Researcher: The target is a bacterial DUF4936 family protein: MAYYLVRARPKTELLGELADKLKENAFLHLRPFGQSLSQGLNSARWESDGVAIWEEEDYCSPPLAMERAAVLDRYFDEITVERVARDEGWARVATLPLVFPDIAQPTSQ

The starting minibinder is: QNLSEAERAELMKQMAEYFKAFKENQIRKHGSYSKRKGRRFMEEMAKEFGREGLSPEDLEEFRREHMQ

Here is the predicted structure of the unmutated complex.
Amino acid sequence: MAYYLVRARPKTELLGELADKLKENAFLHLRPFGQSLSQGLNSARWESDGVAIWEEEDYCSPPLAMERAAVLDRYFDEITVERVARDEGWARVATLPLVFPDIAQPTSQ
Amino acid sequence: QNLSEAERAELMKQMAEYFKAFKENQIRKHGSYSKRKGRRFMEEMAKEFGREGLSPEDLEEFRREHMQ
Repeated sequence: MAYYLVRARPKTELLGELADKLKENAFLHLRPFGQSLSQGLNSARWESDGVAIWEEEDYCSPPLAMERAAVLDRYFDEITVERVARDEGWARVATLPLVFPDIAQPTSQ
Repeated sequence: QNLSEAERAELMKQMAEYFKAFKENQIRKHGSYSKRKGRRFMEEMAKEFGREGLSPEDLEEFRREHMQ
């Protein structure tokens, strides 16, 4: 099973809408990736000035194709991926500030 | 494997929505839709939805409706 560390720039004008959608669990029903995508975004961190970073499971080729079509391309620019081992991405970002501190949970899932 | 008819219909609807969004994103990003990239996206999506429980017949029906 392949995992990716995802980097992307949230569109500033839509960040509040994205937070609201996550609080409503609006993406959980999206098969097959909805639970994984929601968990990843809920725990996303700021890597640097305007760059969000999180770990995601591989559900298609090219990586994130369905997730981008359904959700990510609306809310993010400059989406890139780096292949990692499971939980390697989360370990790297564990101390970084949360993008959505009001809805995030500890990194253990 | 044991999808209800309602769950099957919802998966088919989600596939159609993802494919439509893919085409719209292609046009927005590149000014036109590439049938080759659309076919690749469709085949990869169909593999994943087969793992979700859609039958080969359901997947072929989807391909027929959206890829010609």

Modeller: All structures and binding outcomes here are computed predictions, not measurements.

Researcher: The first trial changes binder Ala21, which rests against target Ala69, and binder Glu48, which lies against target Tyr59 and Met66. Does binding rise after A21V and E48D?

Modeller: No, it is predicted to fall sharply, so the starting design remains the incumbent. No reliable bound arrangement emerges. Valine may crowd target Ala69, and both new residues suit a helix less well, but their effects cannot be separated.

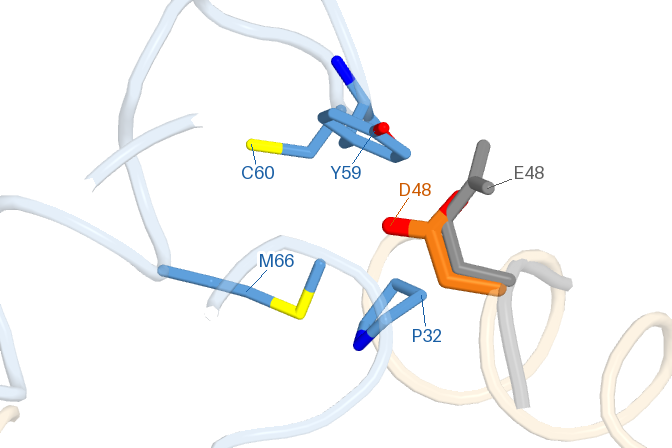
Binder E48D is shown with the old side chain in gray, the new in orange, and target Pro32, Tyr59, Cys60 and Met66 in blue. These views use one predicted model apiece and draw its polar contacts as dashes; only those that persist from model to model count as bonds in the text.

Researcher: Binder Gln14 hydrogen-bonds to the backbone of target His29 and Arg31, while binder Phe49 touches target Pro32. What happens to binding with Q14W and F49Q?

Modeller: Predicted binding deteriorates greatly, and the binder's placement becomes uncertain. Tryptophan probably cannot reproduce the bonds of glutamine's amide, and F49Q removes a nonpolar ring.

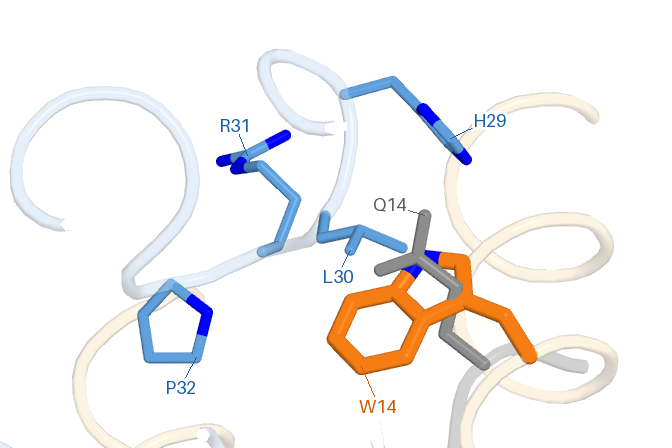
Binder Q14W is overlaid on the earlier design's pose beside target His29, Leu30, Arg31 and Pro32.

Researcher: Binder Phe41 sits against target Ala65 and Met66, and binder Phe49 against target Pro32. Do F41P and F49Y raise, lower or preserve binding?

Modeller: They lower it in the prediction, leaving no dependable complex to inspect. Proline lacks a backbone amide hydrogen and may disturb the binder's second helix, although the tyrosine could also contribute.

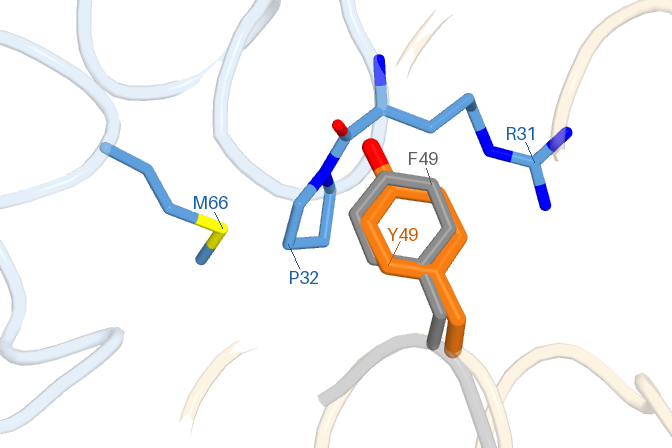
Binder F49Y is superimposed on the earlier design's pose near target Arg31, Pro32 and Met66.

Researcher: Binder Glu10 grazes target His29, and binder Glu48 meets target Tyr59 and Met66. Suppose E10D and E48R go in. What happens to binding?

Modeller: Modelled binding decreases steeply, with no clear docking position. Arginine may be too long and polar for the patch around target Met66, though no contacts are available to confirm that.

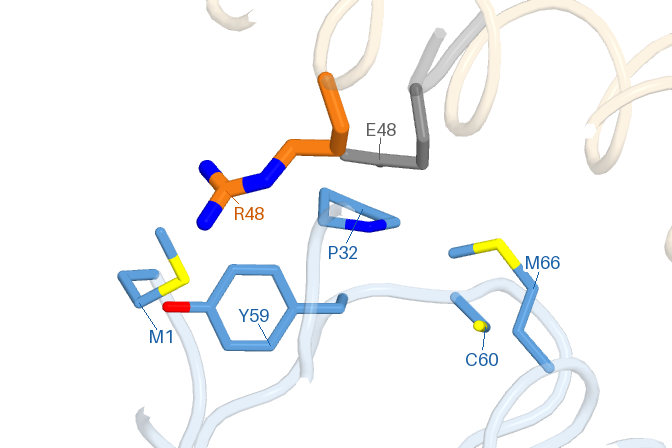
Binder E48R appears with target Pro32, Tyr59, Cys60 and Met66.

Researcher: Binder Glu44 leans on target Ser61, while Leu59, in the binder's third helix, has no lasting target contact. Are E44T and L59I enhancing, neutral or detrimental for affinity?

Modeller: Enhancing, by prediction, and both carry forward into the new incumbent. Binder Thr44 fits against target Cys60 and hydrogen-bonds to the backbone of target Ser61, while binder Ile59 stays off the interface. Binder Ala21 and Phe49 lose their contacts with target Ala69 and Pro32, respectively. A compact, uncharged side chain probably suits the target loop beside position 44, but L59I may help indirectly.

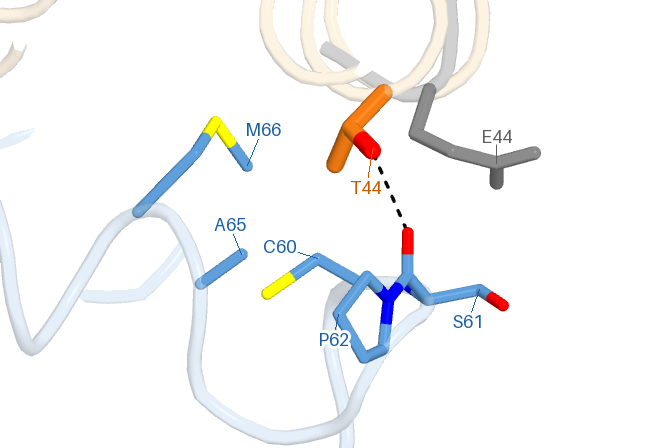
Binder E44T is drawn with target Cys60, Ser61, Pro62 and Met66.

Researcher: Binder Thr44 now engages target Cys60 and Ser61, and binder Asn25 only brushes target Asp73. Does binding rise after N25D and T44I?

Modeller: No, computed binding falls heavily, and the binder finds no convincing position. The new aspartate may repel target Asp73, or isoleucine may be too bulky beside the loop.

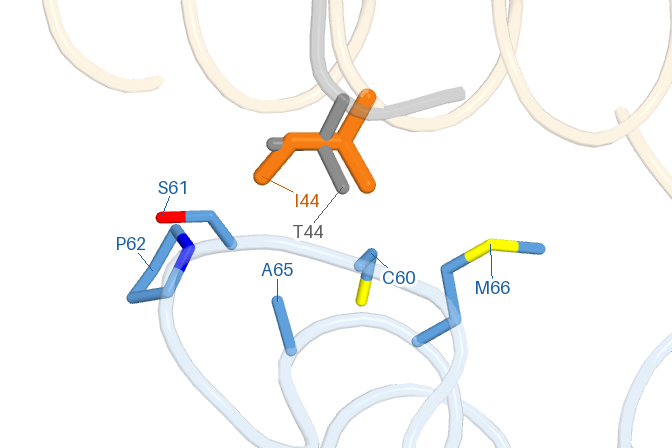
Binder T44I is shown near target Cys60, Ser61, Ala65 and Met66.

Researcher: What happens with T44V and G50A? The first replaces that same threonine against target Cys60 and Ser61, and binder Gly50 has no stable target partner.

Modeller: Binding is expected to deteriorate, so the incumbent stays. Binder Val44 touches target Met66 instead of the loop, and binder Ala50 gains no steady contact. Valine lacks threonine's hydrogen-bonding hydroxyl, but the cost could equally come from G50A or from how valine fits among its present neighbours.

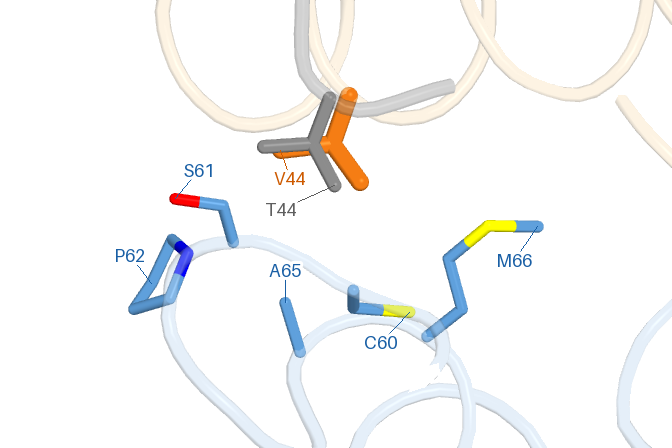
Binder T44V appears beside target Cys60, Ser61 and Met66.

Researcher: Binder Gln14 bonds to the target backbone at His29 and Arg31. Binder Tyr18 also bonds to that Arg31 backbone and nestles among target Leu30, Phe33, Met66 and Ala70. Do Q14W and Y18D raise, lower or preserve binding?

Modeller: They lower predicted binding drastically, and no trustworthy complex forms. Aspartate would put a charge where an aromatic ring covers nonpolar surface, and both substitutions probably sacrifice backbone hydrogen bonds.

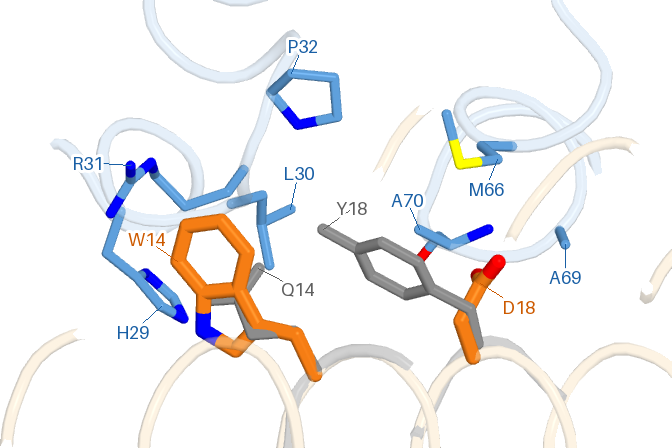
Binder Y18D and Q14W are overlaid on the earlier design's pose with target His29, Leu30, Arg31, Met66 and Ala70.

Researcher: Binder Glu10 skims target His29, and binder Gln14 holds the target loop from His29 to Arg31. If E10Y and Q14Y are introduced, what happens?

Modeller: Modelled binding decreases greatly, and the bound geometry is unresolved. A rigid ring at binder position 14 probably fits that backbone poorly compared with a slender amide.

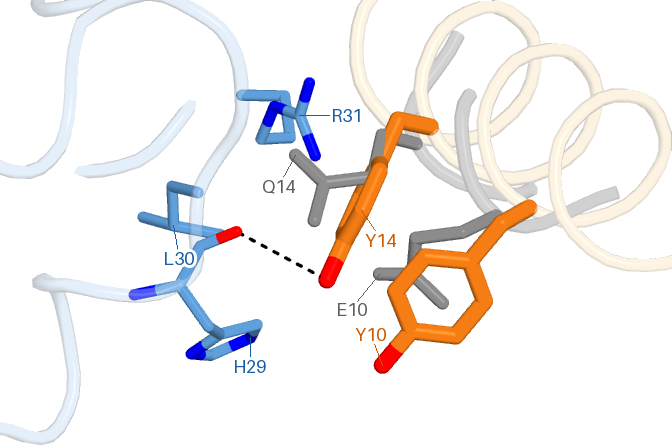
Binder Q14Y and E10Y are shown with target His29, Leu30 and Arg31.

Researcher: Take those same binder residues, facing that same loop. How would you classify E10R with Q14N?

Modeller: Detrimental to predicted affinity. Binder Asn14 keeps the backbone bond to target His29 but loses the one to Arg31, along with the packing on that loop. Binder Arg10 brings positive charge close to target Arg31. Shorter reach and repulsion are both plausible causes.

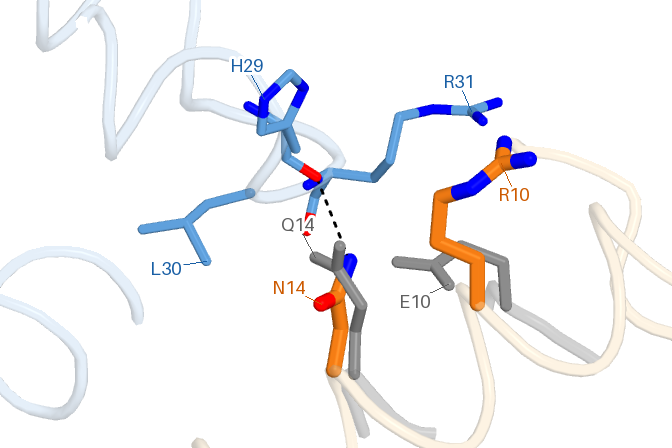
Binder Q14N and E10R are drawn beside target His29, Leu30 and Arg31.

Researcher: Binder Thr44 contacts target Cys60 and Ser61, and binder Glu48 lies across target Tyr59, Cys60 and Met66. Does binding rise after T44V and E48A?

Modeller: Yes, it is predicted to rise substantially, and this variant becomes the incumbent. Binder Val44 rests on target Cys60 and binder Ala48 on target Met66. Small nonpolar groups probably suit this largely hydrophobic patch better than glutamate, and threonine's hydrogen bond appears dispensable. Since T44V loses ground when paired with G50A, its partner substitution seems to matter.

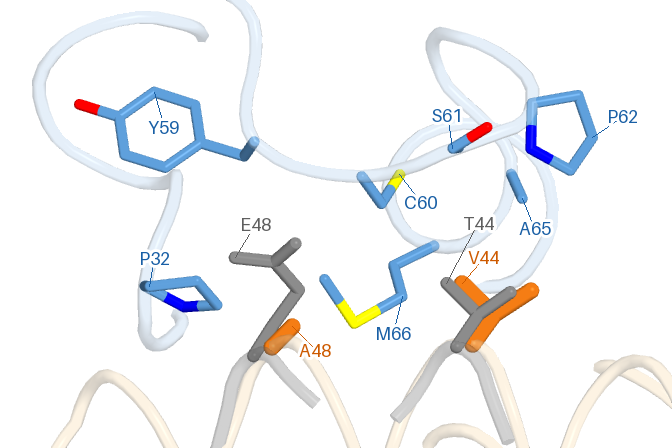
Binder T44V and E48A appear with target Tyr59, Cys60, Ser61 and Met66.

Researcher: Binder Gln14 still bonds to the backbone of target His29 and Arg31, and binder Ala48 touches target Met66. What happens when the binder carries Q14M and A48I?

Modeller: Computed binding deteriorates severely. Binder Met14 lies against target Leu30 and Arg31 without the hydrogen bonds. Binder Ile48 reaches target Pro32, Cys60 and Met66, binder Val44 gains target Met66, and binder Glu52 leaves target Pro32. The added packing apparently cannot repay the lost bonds, or isoleucine crowds the site.

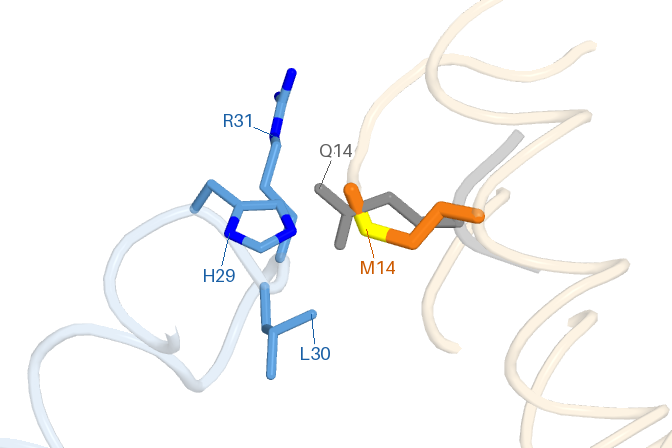
Binder Q14M is shown beside target His29, Leu30 and Arg31.

Researcher: Binder Arg40 has no persistent target contact, unlike binder Ala48 on target Met66. Do R40E and A48Q raise, lower or preserve binding?

Modeller: They lower it considerably in the prediction, with no well-defined docking. Glutamine returns a long polar side chain to position 48, a likely handicap, although the charge reversal at binder position 40 may matter too.

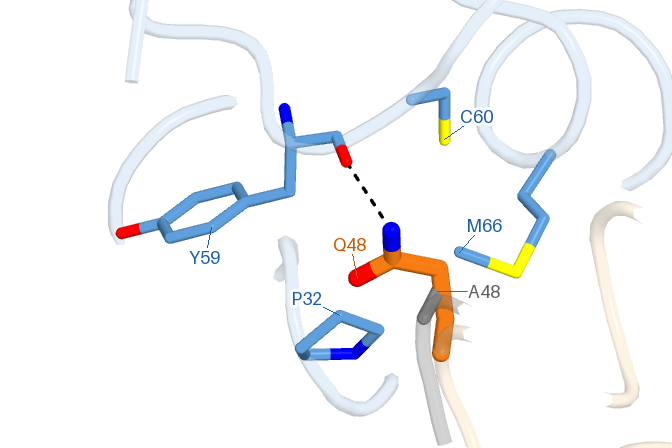
Binder A48Q is drawn among target Pro32, Tyr59, Cys60 and Met66.

Researcher: Binder Val44 and Ala48 sit on target Cys60 and Met66, respectively. Suppose V44E and A48E restore the original glutamates. What happens?

Modeller: Predicted binding decreases sharply. Binder Glu44 hardly reaches target Cys60 and Ser61, while binder Glu48 lies on target Tyr59 and Met66. Binder Ala21 regains target Ala69, but binder Asn25 and Phe41 lose it, and binder Gln14 stops packing against target Arg31. The charged pair seems to shift how both helices sit.

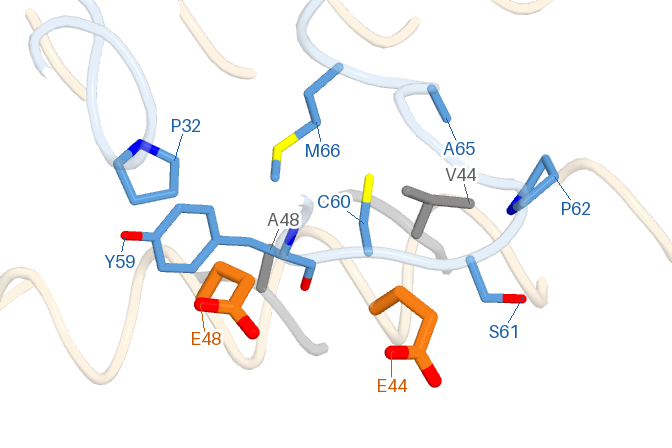
Binder V44E and A48E appear with target Tyr59, Cys60, Ser61 and Met66.

Researcher: Binder Arg51 lightly touches target Tyr59, and Ser55, in a binder loop, makes no regular target contact. Are R51E and S55E enhancing, neutral or detrimental?

Modeller: Detrimental to modelled affinity. Neither glutamate holds a contact with the target, and so small a change in contacts does not explain the decline.

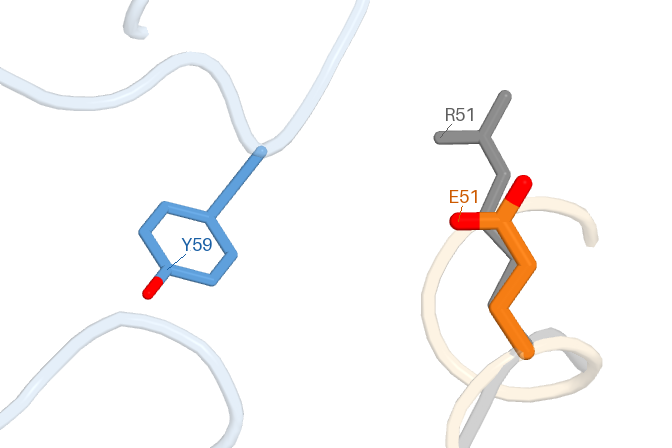
Binder R51E is shown with target Tyr59.

Researcher: Binder Tyr18 touches target Leu30, Phe33 and Ala70 and bonds to the target's Arg31 backbone. Binder Phe49 now meets target Arg31 and Met66. Does binding rise after Y18R and F49H?

Modeller: No, it is expected to fall a long way, and the binder cannot be placed reliably. Both substitutions make hydrophobic contact points more polar, and the arginine may also repel target Arg31.

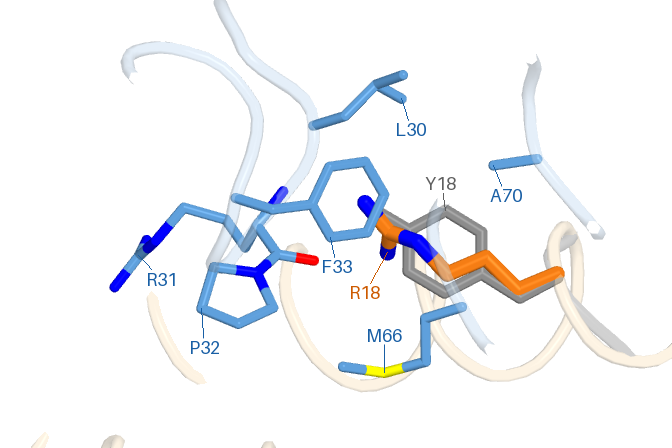
Binder Y18R is superimposed on the earlier design's pose near target Leu30, Arg31, Phe33 and Ala70.

Researcher: Ser32, in a binder loop, has no steady target partner, and binder Ala48 rests on target Met66. What happens with S32K and A48G?

Modeller: Predicted binding stays about level, and the incumbent is kept. Binder Lys32 remains unengaged, and binder Gly48 just grazes target Pro32 and Met66. Binder Asn25 switches its hydrogen bond from target Ala69 to Asp73, binder Val44 gains target Met66, and target Arg31 packs against binder Glu52 in place of Gln14. These adjustments may offset the missing methyl group.

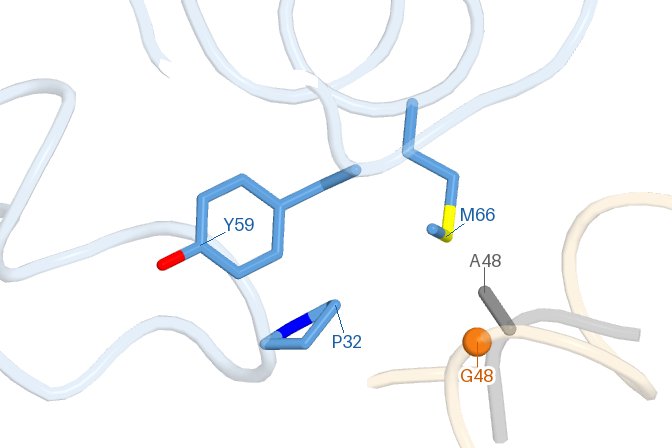
Binder A48G is drawn near target Pro32, Tyr59 and Met66.

Researcher: Binder Tyr18 engages target Leu30, Arg31, Phe33 and Ala70, while binder Phe41 covers target Ala65, Met66 and Ala69. Do Y18I and F41W raise, lower or preserve binding?

Modeller: They lower computed binding greatly, leaving no credible bound structure. Isoleucine has neither tyrosine's reach nor its hydroxyl, and tryptophan may be too large against the target helix. Either could be responsible.

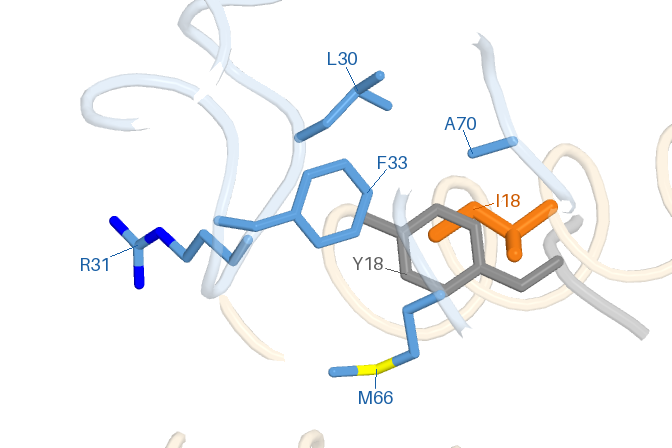
Binder Y18I appears among target Leu30, Arg31, Phe33, Met66 and Ala70.

Researcher: Binder Asn25 bonds to the backbone of target Ala69, near binder Phe41 on target Ala65, Met66 and Ala69. If N25K and F41I go in, what happens?

Modeller: Modelled binding decreases steeply, and the docking is again uncertain. Lysine may overshoot the backbone bond, and isoleucine probably covers the helix less well than a flat ring.

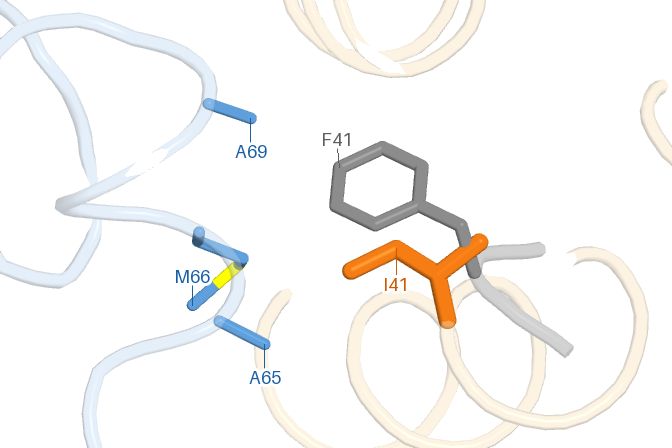
Binder F41I is shown against target Ala65, Met66 and Ala69.

Researcher: Which design is best overall?

Modeller: The incumbent, which differs from the start by E44V, E48A and L59I. It is predicted to bind far better, with a confidently modelled interface: QNLSEAERAELMKQMAEYFKAFKENQIRKHGSYSKRKGRRFMEVMAKAFGREGLSPEDIEEFRREHMQ

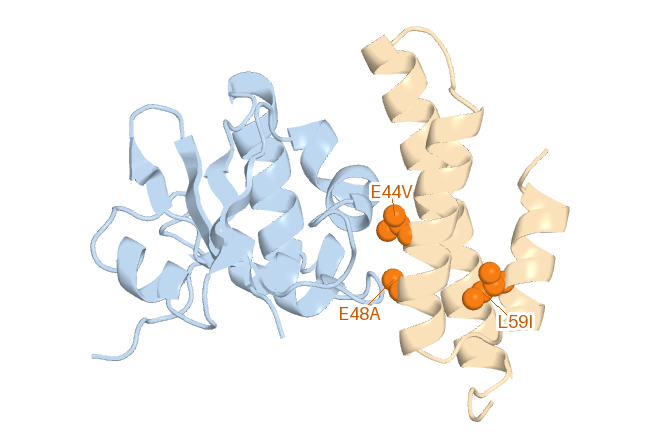
The final complex shows the target in pale blue and the binder in pale orange, with E44V, E48A and L59I as orange spheres.

Researcher: What does this target want from a binder?

Modeller: On the binder's first helix, the predictions favor glutamine at 14 and tyrosine at 18, which hydrogen-bond to the backbone of the target's His29 to Arg31 loop while the ring covers nearby nonpolar surface. Binder Leu11 on target Arg31 and binder Asn25 on the target's Ala69 backbone flank them.

On the second helix, they favor a hydrophobic face around target Met66, built from binder Phe41, Met45 and Phe49, with binder Glu52 forming a salt bridge to target Arg31. Binder position 44 suits a compact, uncharged residue, such as valine alongside Ala48, and position 48 a very small one, with glycine apparently tolerated.

They disfavor charged or bulky residues at binder position 48, glutamate at 44, replacing Gln14, and exchanging the rings at 18, 41 and 49. Because the substitutions come in pairs, each single-position preference remains an inference, and the roles of binder Leu11, Met45 and Glu52 rest on modelled contacts alone.